Nanobody mutations at the surface of a DinB superfamily protein

The target is a DinB superfamily protein from Chitinophagaceae: MKPDVFTTILVRDLNKLKAELNAYFNESSIWQVLPGTTNSAGNLALHLVGNLNHYIGHVLGKSGYQRQRDKEFSLKDVPRKEIILAIDYTADLVKRVMDELSEADLEQPFPEKYGDEIVLTGYFLVHLCSHAAYHIGQVNYHRRLLHYIPA

The starting binder is a nanobody: DVQLVESGGGLVQPGGSLRLSCAASGRTLDDYPMGWFRQAPGKAREFVVAILWLNIIKDAVSLEGRFTISRDNAKNTVYLQINSLRPEDTAVYYCASRRGPSLSGPPGESEYDYWGQGTLVTVSS

The site combines the target's helical residues, including L46, V49, E82, A86 and Y89, with loops around Y65 and V78. The binder, numbered sequentially, meets it mainly through CDR2: W53 packs against the target's L46, L75, V78 and E82, and the binder's D31 and D59 form salt bridges with the target's K71 and R96. Nothing here is measured; all structures and effects on binding are computed.

The first round combines L54Y and K58Y in CDR2, and the predicted hold on the target loosens. The binder's L54 originally lies against the target's K71 and E72, hydrogen-bonding through its backbone to Y65, while the binder's K58 rests on the target's Y89. The variant has no reliable placement. The rings may be too bulky, but neither can be blamed alone.

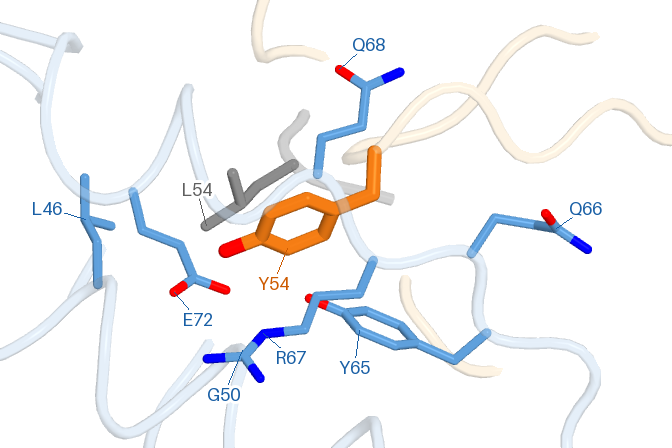
L54Y near the target's Y65, Q68 and E72, with the old side chain gray, the new one orange and target residues blue. In every panel, a dashed line is a polar contact in that particular model; the text counts only contacts that most of the models share.

As a result of K58Q alone in round two, predicted affinity is lost. Glutamine removes the charge and shortens the side chain lying on the target's Y89, but the modelled complex is too uncertain to show whether either matters.

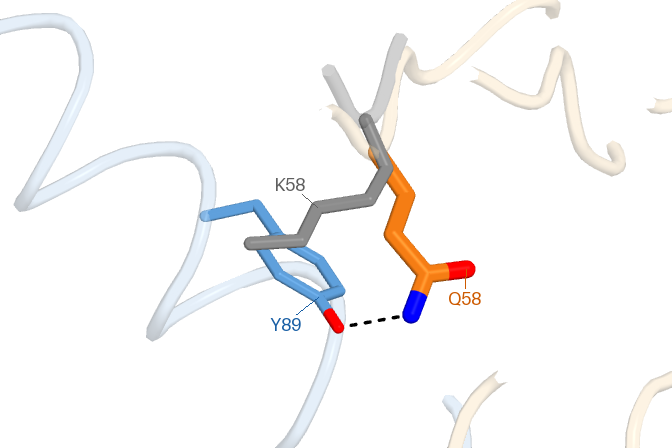
K58Q beside the target's Y89.

Predicted binding after round three, L103Q with P107M in CDR3, is stronger. Position 103 goes from grazing the target's E82 to grazing K81, and neither residue at 107 makes steady contact. Elsewhere, the binder's R98 gains a salt bridge and its S102 a backbone hydrogen bond, both with the target's E82, while some CDR2 packing is lost. The pair may help indirectly by settling the loop, and both mutations enter the running best.

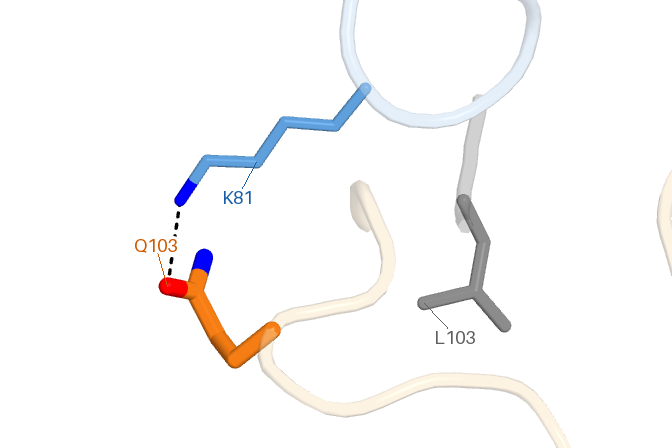
L103Q near the target's K81, with the old binder laid onto the new pose.

Round four brings K58V, and the modelled hold is neither tighter nor looser. Valine packs against the target's Y89 as lysine does, suggesting that this contact needs no charge. The binder's W53 gains contacts while its L52 and I56 leave Y89, and the mutation is not kept.

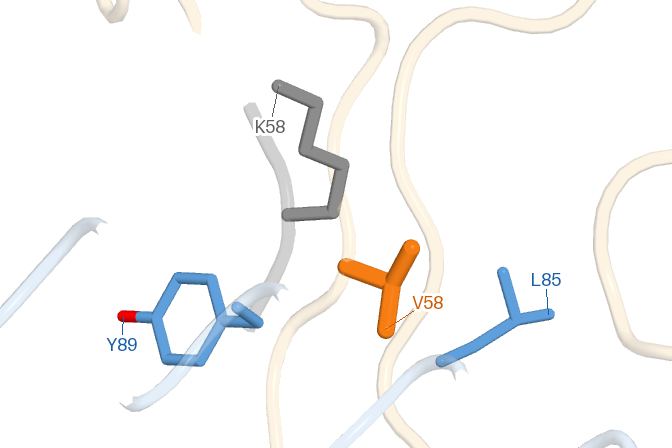
K58V beside the target's L85 and Y89.

With I56W in round five, predicted affinity falls. The binder's isoleucine sits among the target's V49, N53, Y65, A86 and Y89, a largely nonpolar pocket. Tryptophan yields no dependable pose, plausibly because its double ring does not fit.

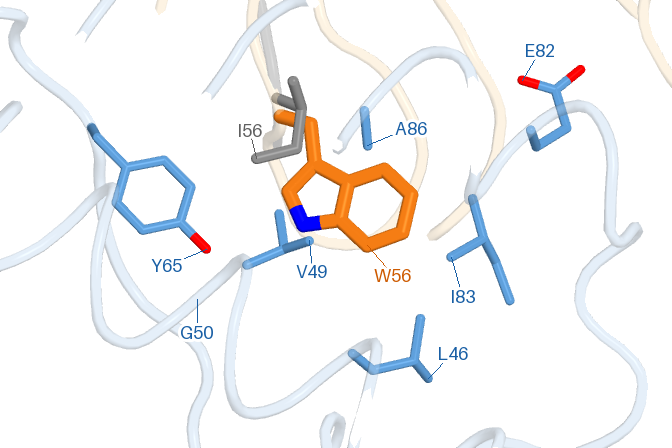
I56W among the target's V49, Y65 and A86.

Computed binding after N55S and I56N, in round six, is far weaker. The binder's N55 normally hydrogen-bonds to the target's Q68 and the backbone of Q66. Serine may fall short of them, and asparagine at 56 would put a polar group in the nonpolar pocket. The two effects cannot be separated, and the variant's position is uncertain.

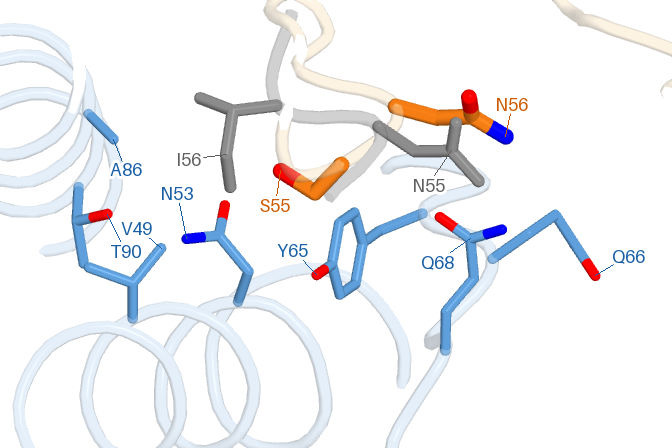
N55S and I56N near the target's V49, Y65, Q66 and Q68, with the variant laid onto the earlier pose.

Round seven pairs D30S in CDR1 with L54N, and the predicted hold is much looser. The binder's D30 only brushes the target's K71, whereas its L54 packs against L46, K71, E72 and L75. Losing that hydrophobic side chain seems the likelier cause, though it is not tested alone and no trustworthy complex emerges.

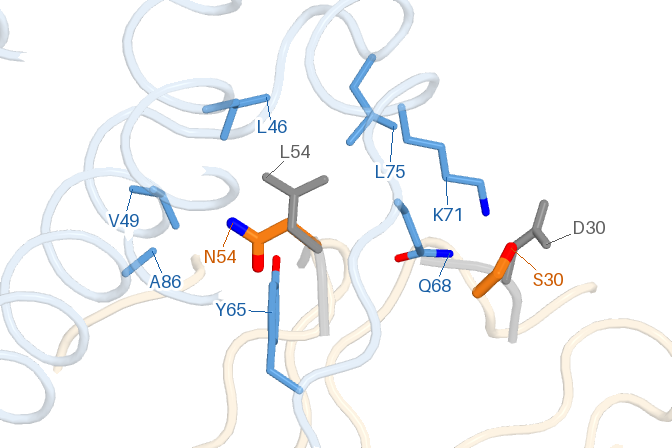
D30S and L54N near the target's L46, K71 and L75, with the variant laid onto the earlier pose.

As a result of I56H in round eight, much of the expected affinity is lost. The model cannot place this variant with confidence. A flat, polar ring is probably a poor substitute for branched isoleucine between the target's V49 and A86.

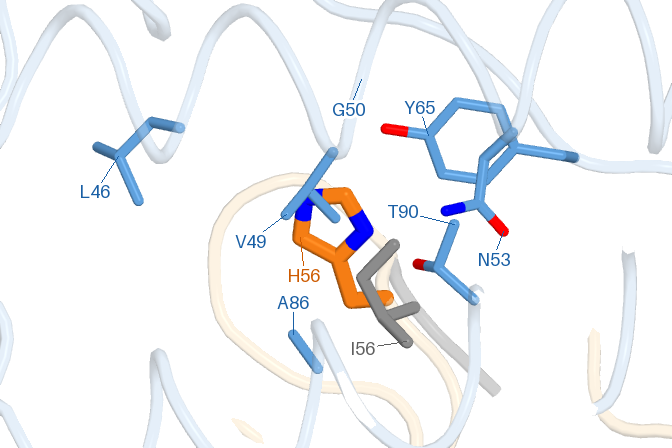
I56H among the target's V49, N53, Y65 and A86.

Predicted binding after L52V, in round nine, is about the same. The shorter valine still reaches the target's Y89, so this position appears to tolerate trimming. Salt bridges from the binder's K58 and D59 to the target's D92 and R96 bring no clear net gain, and leucine stays.

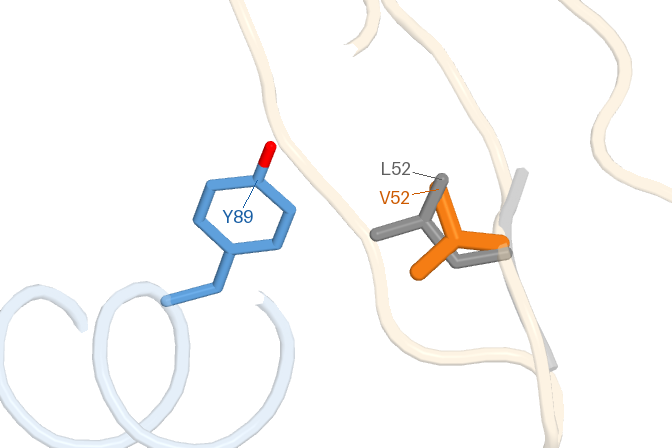
L52V beside the target's Y89.

Round ten introduces I56Y, and the computed hold loosens greatly. No credible pose replaces isoleucine's packing between the target's V49, Y65 and Y89. Together with tryptophan and histidine, tyrosine suggests a pocket ill suited to rings.

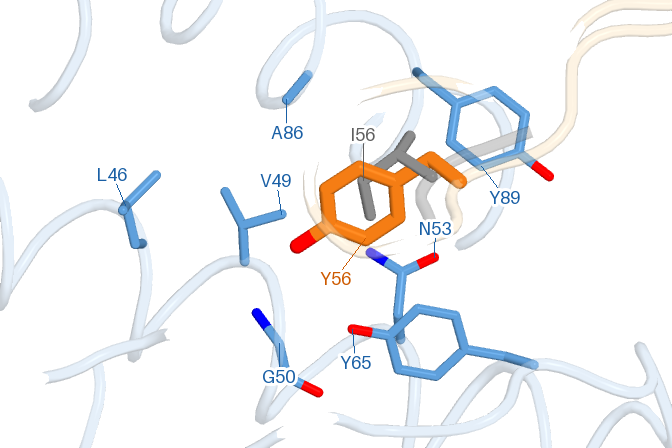
I56Y among the target's V49, Y65 and Y89.

With N55R in round eleven, predicted affinity drops sharply. Asparagine's short amide both donates and accepts hydrogen bonds beside the target's Q66 and Q68. Arginine is long, charged and only a donor, which may be why the variant finds no convincing placement.

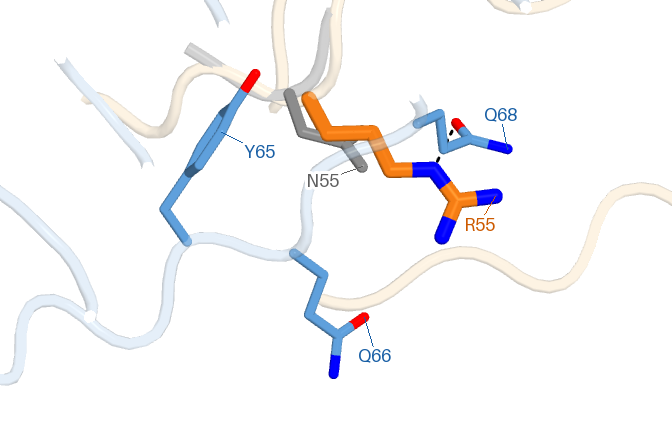
N55R beside the target's Y65, Q66 and Q68.

Modelled binding after P101K in CDR3, in round twelve, is stronger. Proline packs against the target's P79, while lysine only skims E82. The binder shifts: its W53 regains the target's L46 and its I57 meets G64, although its L54 loses the hydrogen bond to Y65. Removing proline may free the loop to allow this, since lysine's own contact explains little. P101K joins the running best.

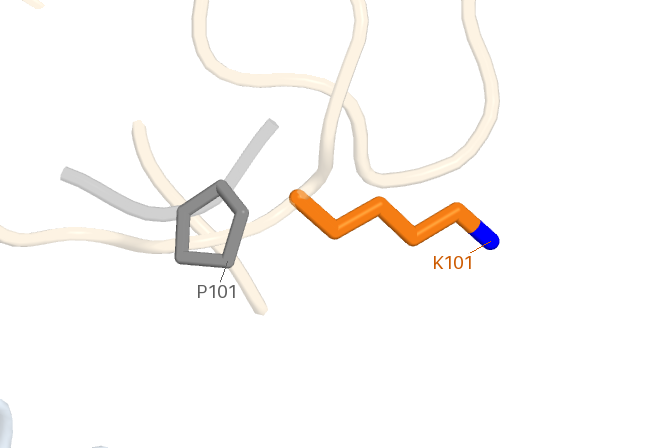
P101K, with the old binder laid onto the new pose and no target residue close enough to draw.

Round thirteen applies K58Q to this design, and the predicted hold is looser. The binder's lysine now forms a salt bridge with the target's D92; glutamine forfeits it and makes only glancing contact with Y89. The pose shifts, and the binder's L52 and W53 leave the target's Y89 and L46. The bridge apparently goes without adequate compensation.

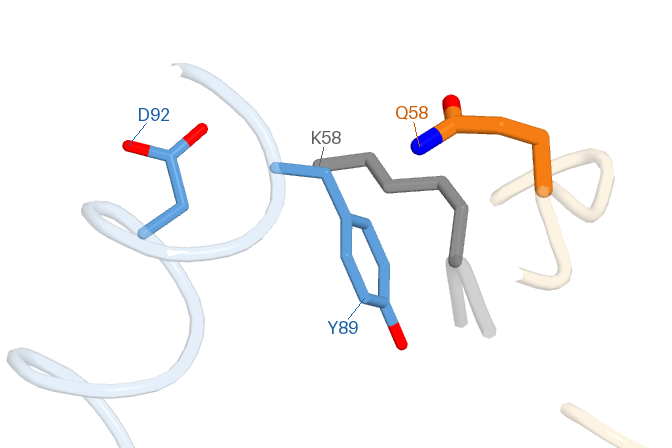
K58Q near the target's Y89 and D92.

As a result of N55I in round fourteen, computed affinity is greatly reduced. Isoleucine's side chain cannot make asparagine's hydrogen bond to the backbone of the target's Q66, and the complex is unresolved. Like arginine, it points to a need for a compact amide here.

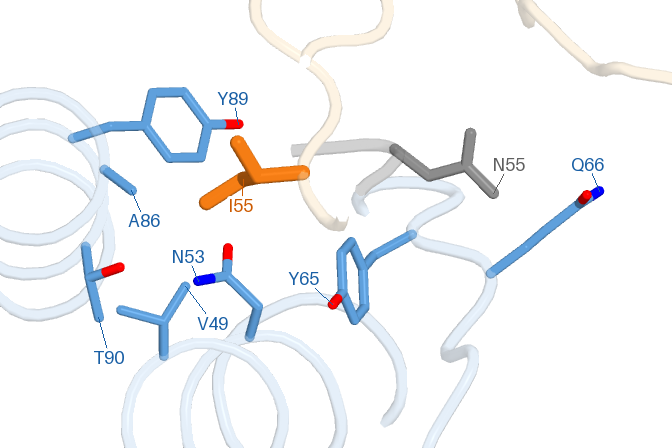
N55I near the target's Y65 and Q66.

Predicted binding after G105N in CDR3, in round fifteen, is stronger. Both residues lie at the fringe of the target's Y89, so the contacts do not explain the gain, although replacing glycine may restrain the loop. The mutation is carried forward.

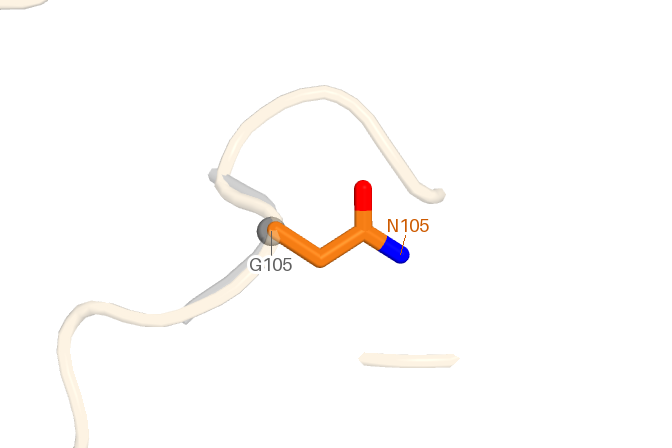
G105N, with no target residue close enough to draw.

Round sixteen applies K58Q to the new running best, and the predicted hold tightens. The salt bridge with the target's D92 again disappears, but glutamine now packs against Y89. The binder's Q103 also gains packing against the target's E82, while its S102 loses a hydrogen bond there. Only G105N distinguishes this background from that of round thirteen, so the value of glutamine at 58 seems to depend on CDR3. The mutation is kept.

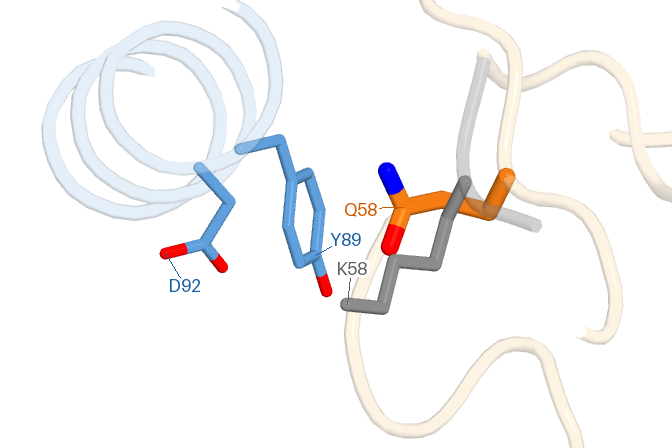
K58Q beside the target's Y89 and D92.

The best design overall carries K58Q, P101K, L103Q, G105N and P107M, and is predicted to bind far better than the start, with a confidently modelled interface: DVQLVESGGGLVQPGGSLRLSCAASGRTLDDYPMGWFRQAPGKAREFVVAILWLNIIQDAVSLEGRFTISRDNAKNTVYLQINSLRPEDTAVYYCASRRGKSQSNPMGESEYDYWGQGTLVTVSS

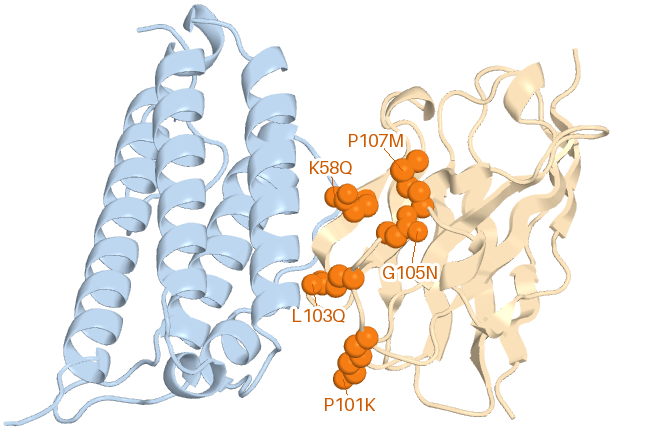
The final complex, with the target pale blue, the binder pale orange and the side chains that differ from the start as orange spheres.

The predictions favor a binder that preserves the core of CDR2: W53 against the target's V78, P79 and E82, a leucine at 54 against L46, an asparagine at 55 bonding to Q66 and Q68, and a branched aliphatic residue at 56 against A86 and Y89. The binder's acidic D31 and D59 complement the target's K71 and R96. Leucine or valine serves at 52, while the choice at 58, also beside the target's Y89, depends on the rest of the design. In CDR3, the predictions favor lysine at 101, asparagine at 105 and, introduced together with M107, a glutamine at 103 that ultimately hydrogen-bonds to the target's E82. They argue against rings at 56 and arginine or isoleucine at 55 and, less surely because these appear only in pairs, against tyrosine or asparagine at 54, serine at 55 and asparagine at 56.